# Mutating a minibinder against an Opisthorchiidae lipid-recognition protein

A methionine flanked by two arginines marked the site studied here, placing a greasy side chain between positive charges along one strand. The target was an MD-2-related lipid-recognition domain-containing protein from Opisthorchiidae, and the binder was a 69-residue miniprotein. All structures were computer models, and every effect on binding was predicted from them rather than measured.

Target sequence: MLNLKNLLKFGSIFCALSTSRAVTFRDCGSVGATVSSVFIAPCNEDPCVLFRNTPASIRIEFRAVIDIDATRSTALGSFGNERMRVTLPTNGVCGRVNPSCLLRAGETYNYIFNAMVPGGVRRGPMLVRWELLKRNGQMFLCFDFVVMIQ

Starting binder sequence: MKLKYLKLEKAEIVYDKENKILYFFLTAKAKSKKQADEYEEEAEEIYEEIAEALKDIPNLEIQLFLFIN

Computed backbone of the complex, before any changes:
């Protein structure tokens, strides 16, 4: 039985980790933290081309400006009139933010989320809005980016 | 649990055994922004109920996608 830490150390789990790319993003109202970079894997161009029914990951590098108890995230994908929403549990951020989801002012953190690109999503450019929320439900990080769904 | 607002056109459940991720792919059609907002709120409630029902399964991750056409 392989564990995640050993798989990441070998780098053999997916060559896709070596093909991640920083993408253009826009702040959409972050309060108390600042996004430094948005990385998507697999990605060879901006906007990243992602294929339906294949895995993808996002890594968000951000800096906390205040102390934050990060608890939950939400994501919304849009194709003009259509919406796609990813809803995570209240403590779904803890365990995905490194080194801790108890954020200290002045420190840099990484949020990592892995998902299958749904087979039911339409092809074309999708605007994604991603939000991270505090324990009290207030958003502290918000960023938009575009992916090209194939 | 009973759905108050959400009228699903499609629902698909997929389990990724290797990563222990249970995916819910829900599709609905909204005729107004208000109805879309109601659907999103209800989807969050659905997510919370599923997470509570399955809370004792160790290392299980639940991801719910709501498509509003």

Each variant was made from the running best and compared with it.

## 1. N69R

Asn69 ended the binder's third strand. It had no assignable contacts, because the starting design could not be placed reliably on the target.

N69R was predicted to be strongly beneficial and became the running best. Arg69 lay against the target's Glu82. A long, positive side chain plausibly suited this acidic neighbour, although no salt bridge appeared.

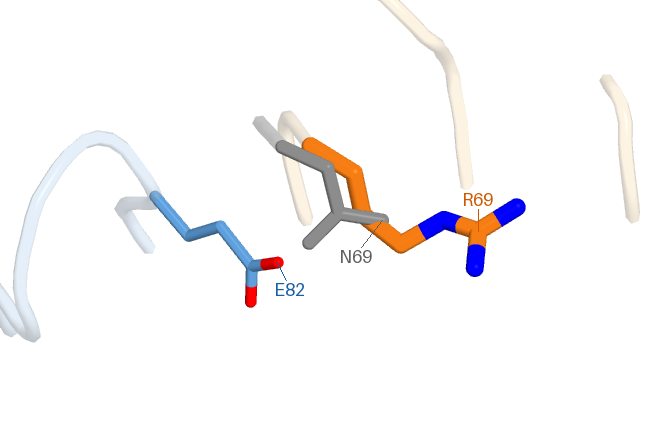
N69R beside the target's Glu82, with the old side chain gray, the new one orange and target residues blue. The close-ups each come from a single predicted structure, whose polar contacts are dashed; a bond that most other predictions lack is treated as absent in the text.

## 2. Y47F

Tyr47, in the binder's first helix, rested against the target's Thr87, Leu88 and Pro89.

Removing its hydroxyl was predicted to be neutral, and tyrosine stayed. Phe47 reached the same residues, suggesting that the ring supplied the useful contact.

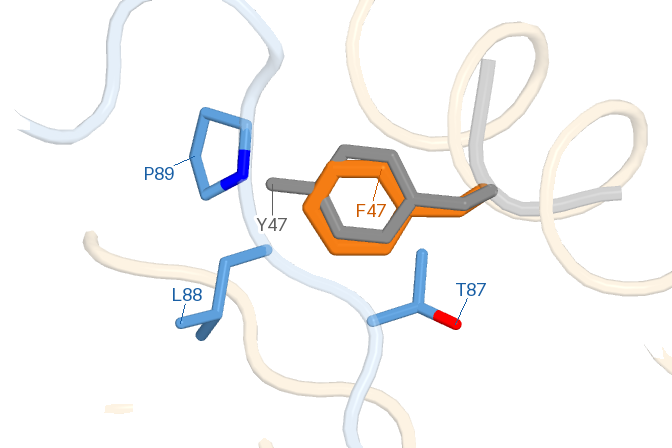
Y47F with the target's Thr87, Leu88 and Pro89.

## 3. E44W

On the same helix, the binder's Glu44 formed a salt bridge with the target's Arg72.

The tryptophan variant underperformed in silico and was dropped. Trp44 touched the target's Arg72, Thr87, Leu88 and Thr90, but this broader packing apparently could not repay the lost charge pair.

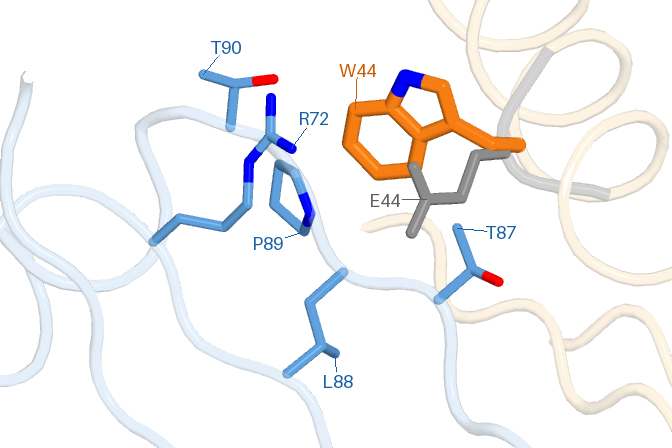
E44W near the target's Arg72, Thr87, Leu88 and Thr90.

## 4. Q63F

Gln63, in the binder's third strand, contacted the target's Leu88 and Phe113 and hydrogen-bonded to the backbone of Asn114.

Phenylalanine here was predicted to be strongly deleterious, so glutamine remained. The variant had no dependable binding arrangement. Despite the hydrophobic neighbours, a ring may have been too bulky, and it could not replace the amide's hydrogen bond.

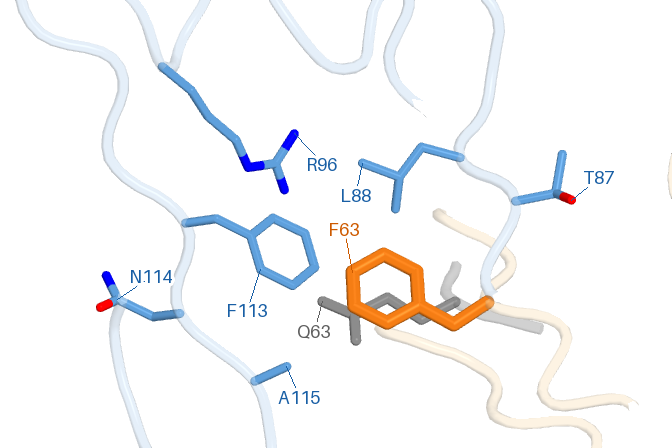
Q63F with the target's Leu88, Phe113 and Asn114.

## 5. F67P

Further along that strand, the binder's Phe67 nestled against the target's Met84, Pro118, Gly120 and Val121.

F67P underperformed badly in silico and was discarded. Its placement on the target became uncertain. Proline lacks a backbone NH and fits strands poorly, so it probably distorted this one while also removing a large hydrophobic contact.

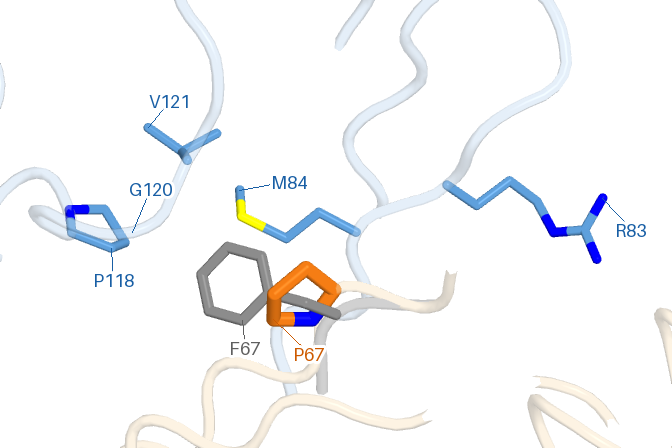
F67P near the target's Met84, Pro118, Gly120 and Val121.

## 6. L66D

The binder's Leu66 paired with the target's Arg85 through a hydrogen bond between their backbones.

Aspartate was predicted to be deleterious and was not kept. The backbone bond survived, but no salt bridge formed, and the binder's Ile68 lost its packing against the target's Arg83. Aspartate's low preference for strands may have been responsible.

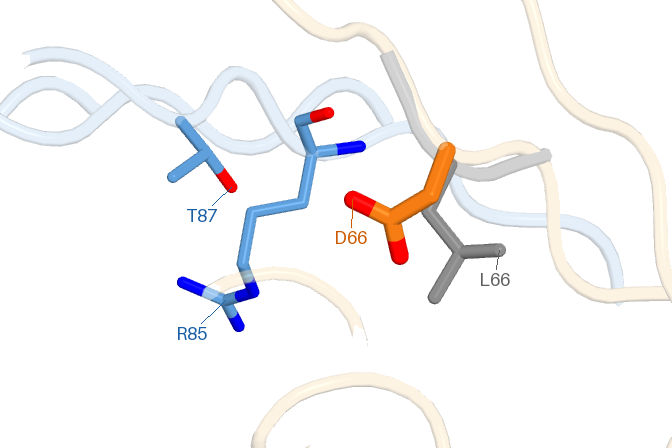
L66D with the target's Arg85 and Thr87.

## 7. F65A

Phe65, also in the binder's third strand, lay against the target's Met84, Val86 and Pro118.

The prediction for alanine was neutral, leaving the running best unchanged. Ala65 reached only Met84, while the binder's Phe67 lost the target's Gly120 and its Ile68 lost packing against Arg83. The ring therefore seemed dispensable, though the contacts did not explain why these losses cost so little.

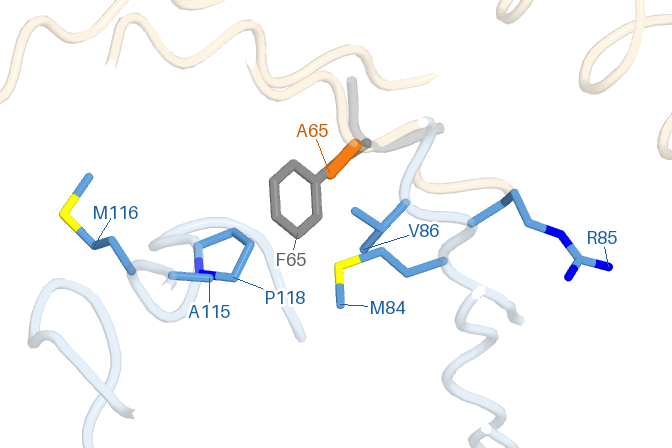
F65A with the target's Met84, Val86 and Pro118.

## 8. F67M

This mutation replaced the binder's Phe67, whose ring met the target's Met84, Pro118, Gly120 and Val121.

Methionine outperformed phenylalanine in silico, and the variant became the running best. Met67 kept the same partners, and the binder's Glu40 gained packing against the target's Arg83. A flexible hydrophobic chain may have fitted the patch more comfortably, without the backbone strain expected of proline.

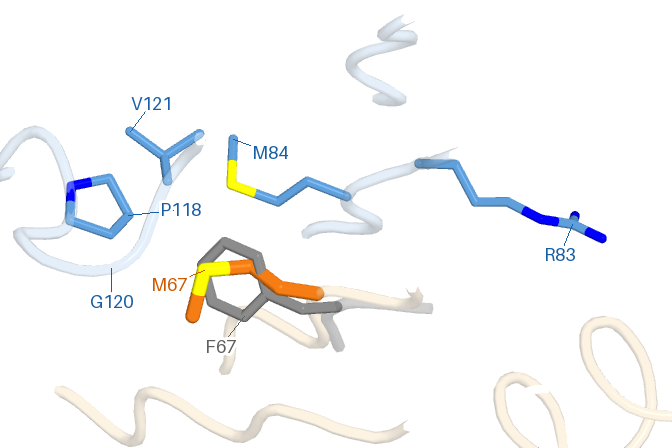
F67M with the target's Met84, Pro118, Gly120 and Val121.

## 9. E49A

Glu49, in the binder's first helix, had no consistent partner on the target.

E49A was predicted to be neutral and was not carried forward. Ala49 likewise made no lasting contact, as expected of a position outside the interface.

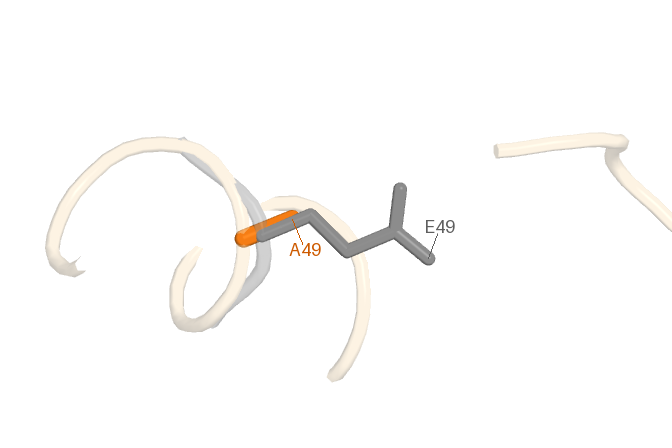
E49A, with no target residue close enough to be drawn.

## 10. Y23V

Tyr23, in the binder's second strand, touched the target's Ala115 and Met116 and hydrogen-bonded to the Met116 backbone.

Valine performed about equally in silico, so tyrosine was retained. Val23 kept only the packing against Met116, and the binder's Glu40, Tyr47 and Gln63 lost some packing. Perhaps in compensation, the binder's Asp16 reached the target's Met116, and its Phe25 reached Met84 and Gly120.

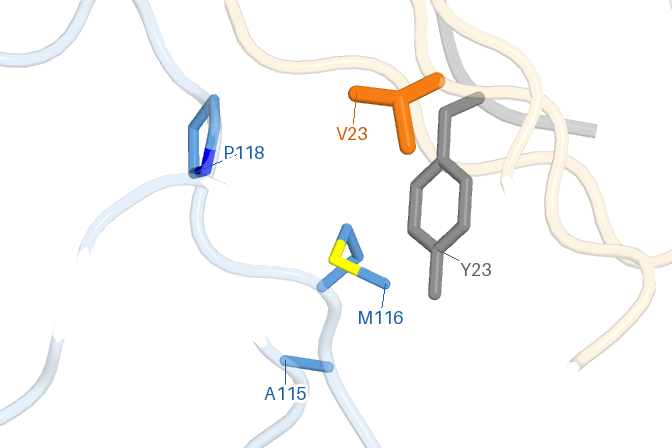
Y23V with the target's Ala115, Met116 and Pro118.

## 11. Y23R

Arginine was next placed at the binder's Tyr23, the partner of the target's Ala115 and Met116.

This variant underperformed in silico and was set aside. Arg23 touched Met116 and hydrogen-bonded to the target's Asn114 backbone. The binder's Arg69 gained a bond to the target's Gly120 backbone, while its Glu40 lost packing against Arg83. Since valine had been tolerated, the likelier problem was a charge on a largely nonpolar patch.

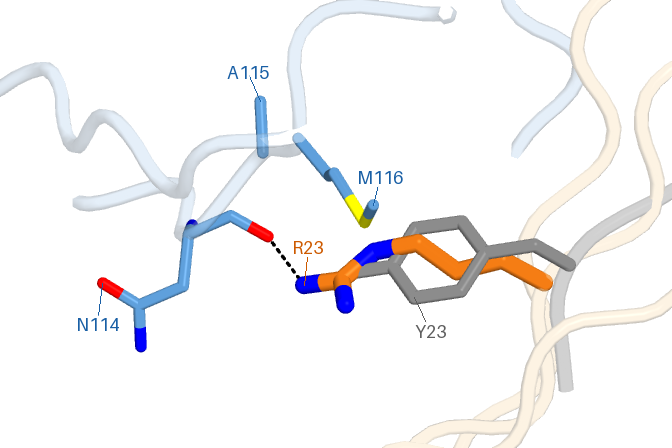
Y23R with the target's Asn114, Ala115 and Met116.

## 12. E40K

Glu40, in the binder's first helix, leaned on the target's Arg83 and Arg85 and formed salt bridges with both.

Reversing its charge was predicted to be strongly deleterious, and the mutation was rejected. The binder shifted, leaving Lys40 against the target's Thr87. The binder's Asp37 lost its salt bridge to Arg83, and its Tyr47 left Thr87 and Leu88. Repulsion from the arginines probably drove the move.

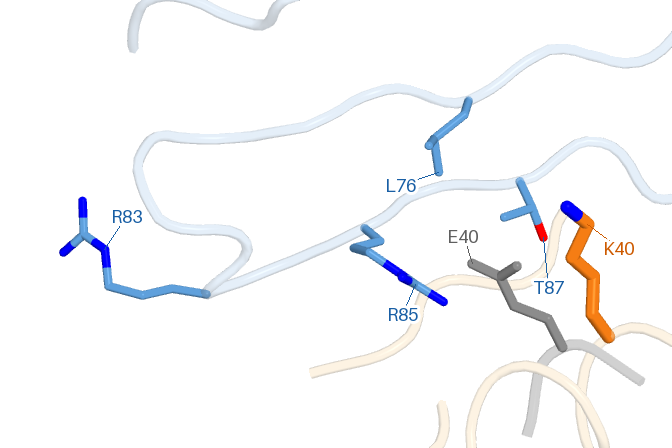
E40K near the target's Arg83, Arg85 and Thr87.

## 13. A36L

One helical turn earlier, the binder's Ala36 only grazed the target's Arg83.

Leucine underperformed alanine in silico and was not adopted. Leu36 was still only marginally in contact, while the binder's Glu40 lost both packing and its salt bridge with Arg83, and its Met67 lost the target's Pro118. The added bulk may have disturbed these neighbours.

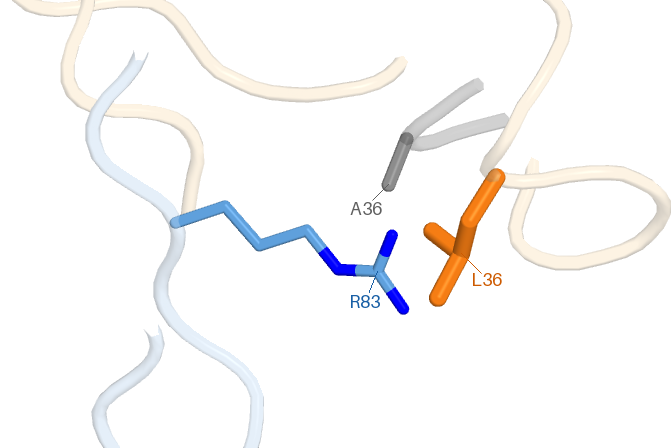
A36L beside the target's Arg83, with the old binder laid onto the new pose.

## 14. F65K

Here lysine replaced the binder's Phe65, which faced the target's Met84, Val86 and Pro118.

The predicted effect was strongly deleterious, and phenylalanine stayed. No trustworthy docked arrangement emerged. Because alanine had been tolerated, burying a charge among hydrophobic residues was a likelier cause than losing the ring.

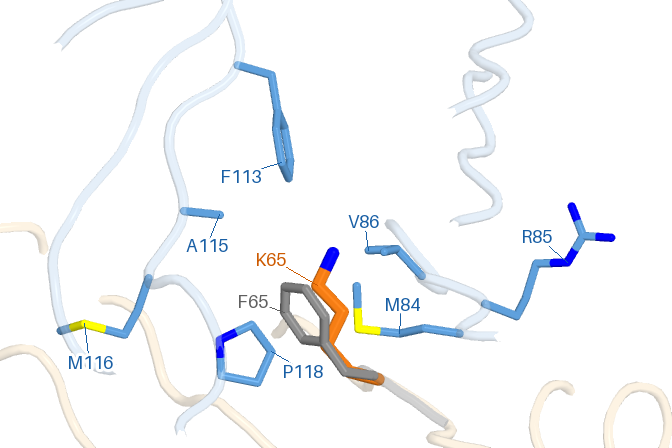
F65K near the target's Met84, Val86 and Pro118, with the variant laid onto the earlier design's pose.

## 15. E40Q

This mutation removed the charge but kept the length of the binder's Glu40, the salt-bridge partner of the target's Arg83 and Arg85.

E40Q was predicted to be neutral, and glutamate remained. The binder shifted, with Gln40 hydrogen-bonding to Arg85 and touching the target's Thr87. The binder's Tyr47 lost Thr87 and Leu88, but its Asp37 switched from Arg83 to Arg85 and its Glu44 hydrogen-bonded to the target's Thr90. These new polar contacts apparently offset the losses.

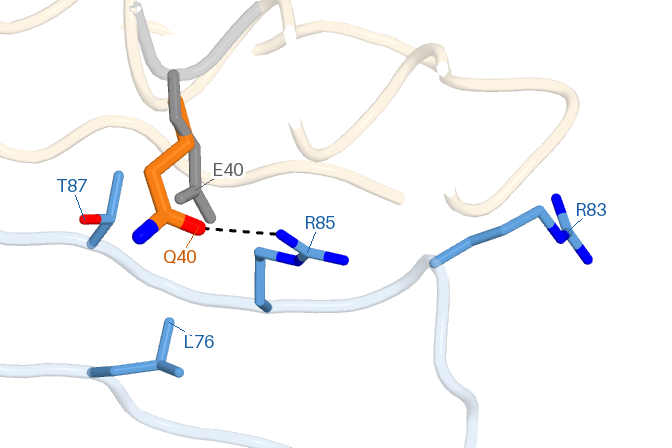
E40Q with the target's Arg83, Arg85 and Thr87.

## 16. I62M

Ile62, in the binder's third strand, lightly brushed the target's Thr87 and Pro89.

The methionine variant outperformed the running best in silico and took its place. Met62 touched those residues just as lightly, so the contacts did not explain the gain. Altered packing within the binder was one possibility.

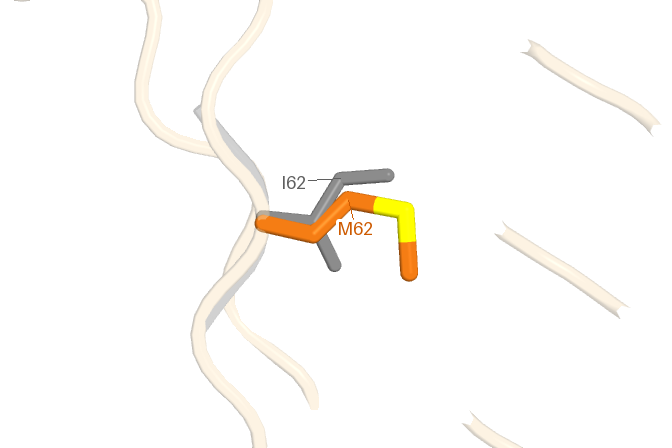
I62M, with no target residue close enough to be drawn.

## 17. E40D

Aspartate kept the charge but shortened the binder's Glu40, which rested on and salt-bridged the target's Arg83 and Arg85.

E40D underperformed by a wide margin in silico and was discarded. Asp40 kept both salt bridges but packed only against Arg85, and the binder's Met67 lost the target's Pro118 and Gly120. Given the tolerance for glutamine, reach seemed to matter more than negative charge, and the shorter chain may have pulled the interface out of alignment.

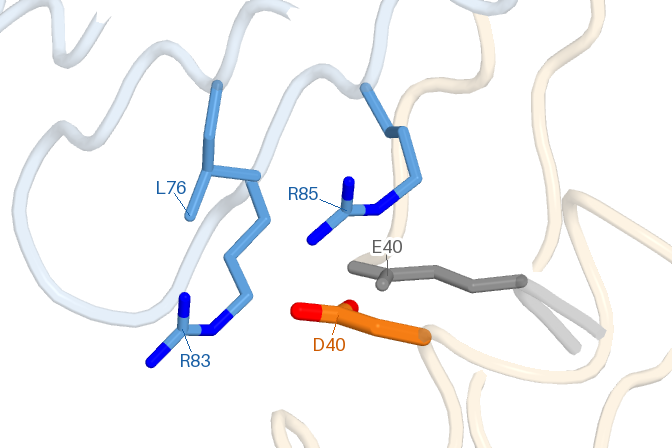
E40D with the target's Arg83 and Arg85.

## What the predictions favored

The best design overall carried I62M+F67M+N69R. It far outperformed the start in silico, and its interface was modelled with confidence.

Final binder sequence: MKLKYLKLEKAEIVYDKENKILYFFLTAKAKSKKQADEYEEEAEEIYEEIAEALKDIPNLEMQLFLMIR

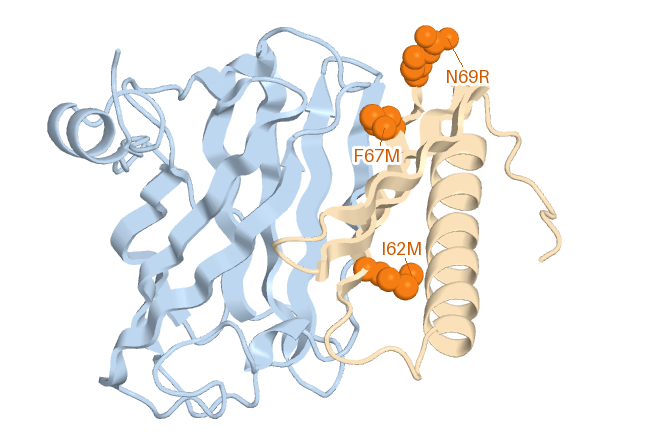
The final complex, with the target pale blue, the binder pale orange and side chains that differ from the start as orange spheres.

The predictions favored strand pairing, with the backbones of the binder's Leu64, Leu66 and Ile68 bonded to the target's Thr87, Arg85 and Arg83. Along that binder strand, they favored glutamine at 63 for the target's Asn114 backbone, a nonpolar residue at 65 and methionine at 67 for the patch around Met84, and arginine at 69 beside Glu82. Methionine at 62 was preferred for unclear reasons.

On the binder's helix, the models favored glutamate or glutamine at 40 for the target's Arg83 and Arg85, glutamate at 44 for Arg72, and an aromatic ring at 47. Position 23 accepted tyrosine or valine against the target's Met116. The binder's Asp37, Glu48 and Glu61 added modelled salt bridges but were never varied.

The predictions argued against positive charge at binder positions 23, 40 and 65, a shorter acid at 40, bulky hydrophobic replacements at 36, 44 and 63, and poor strand formers at 66 and 67.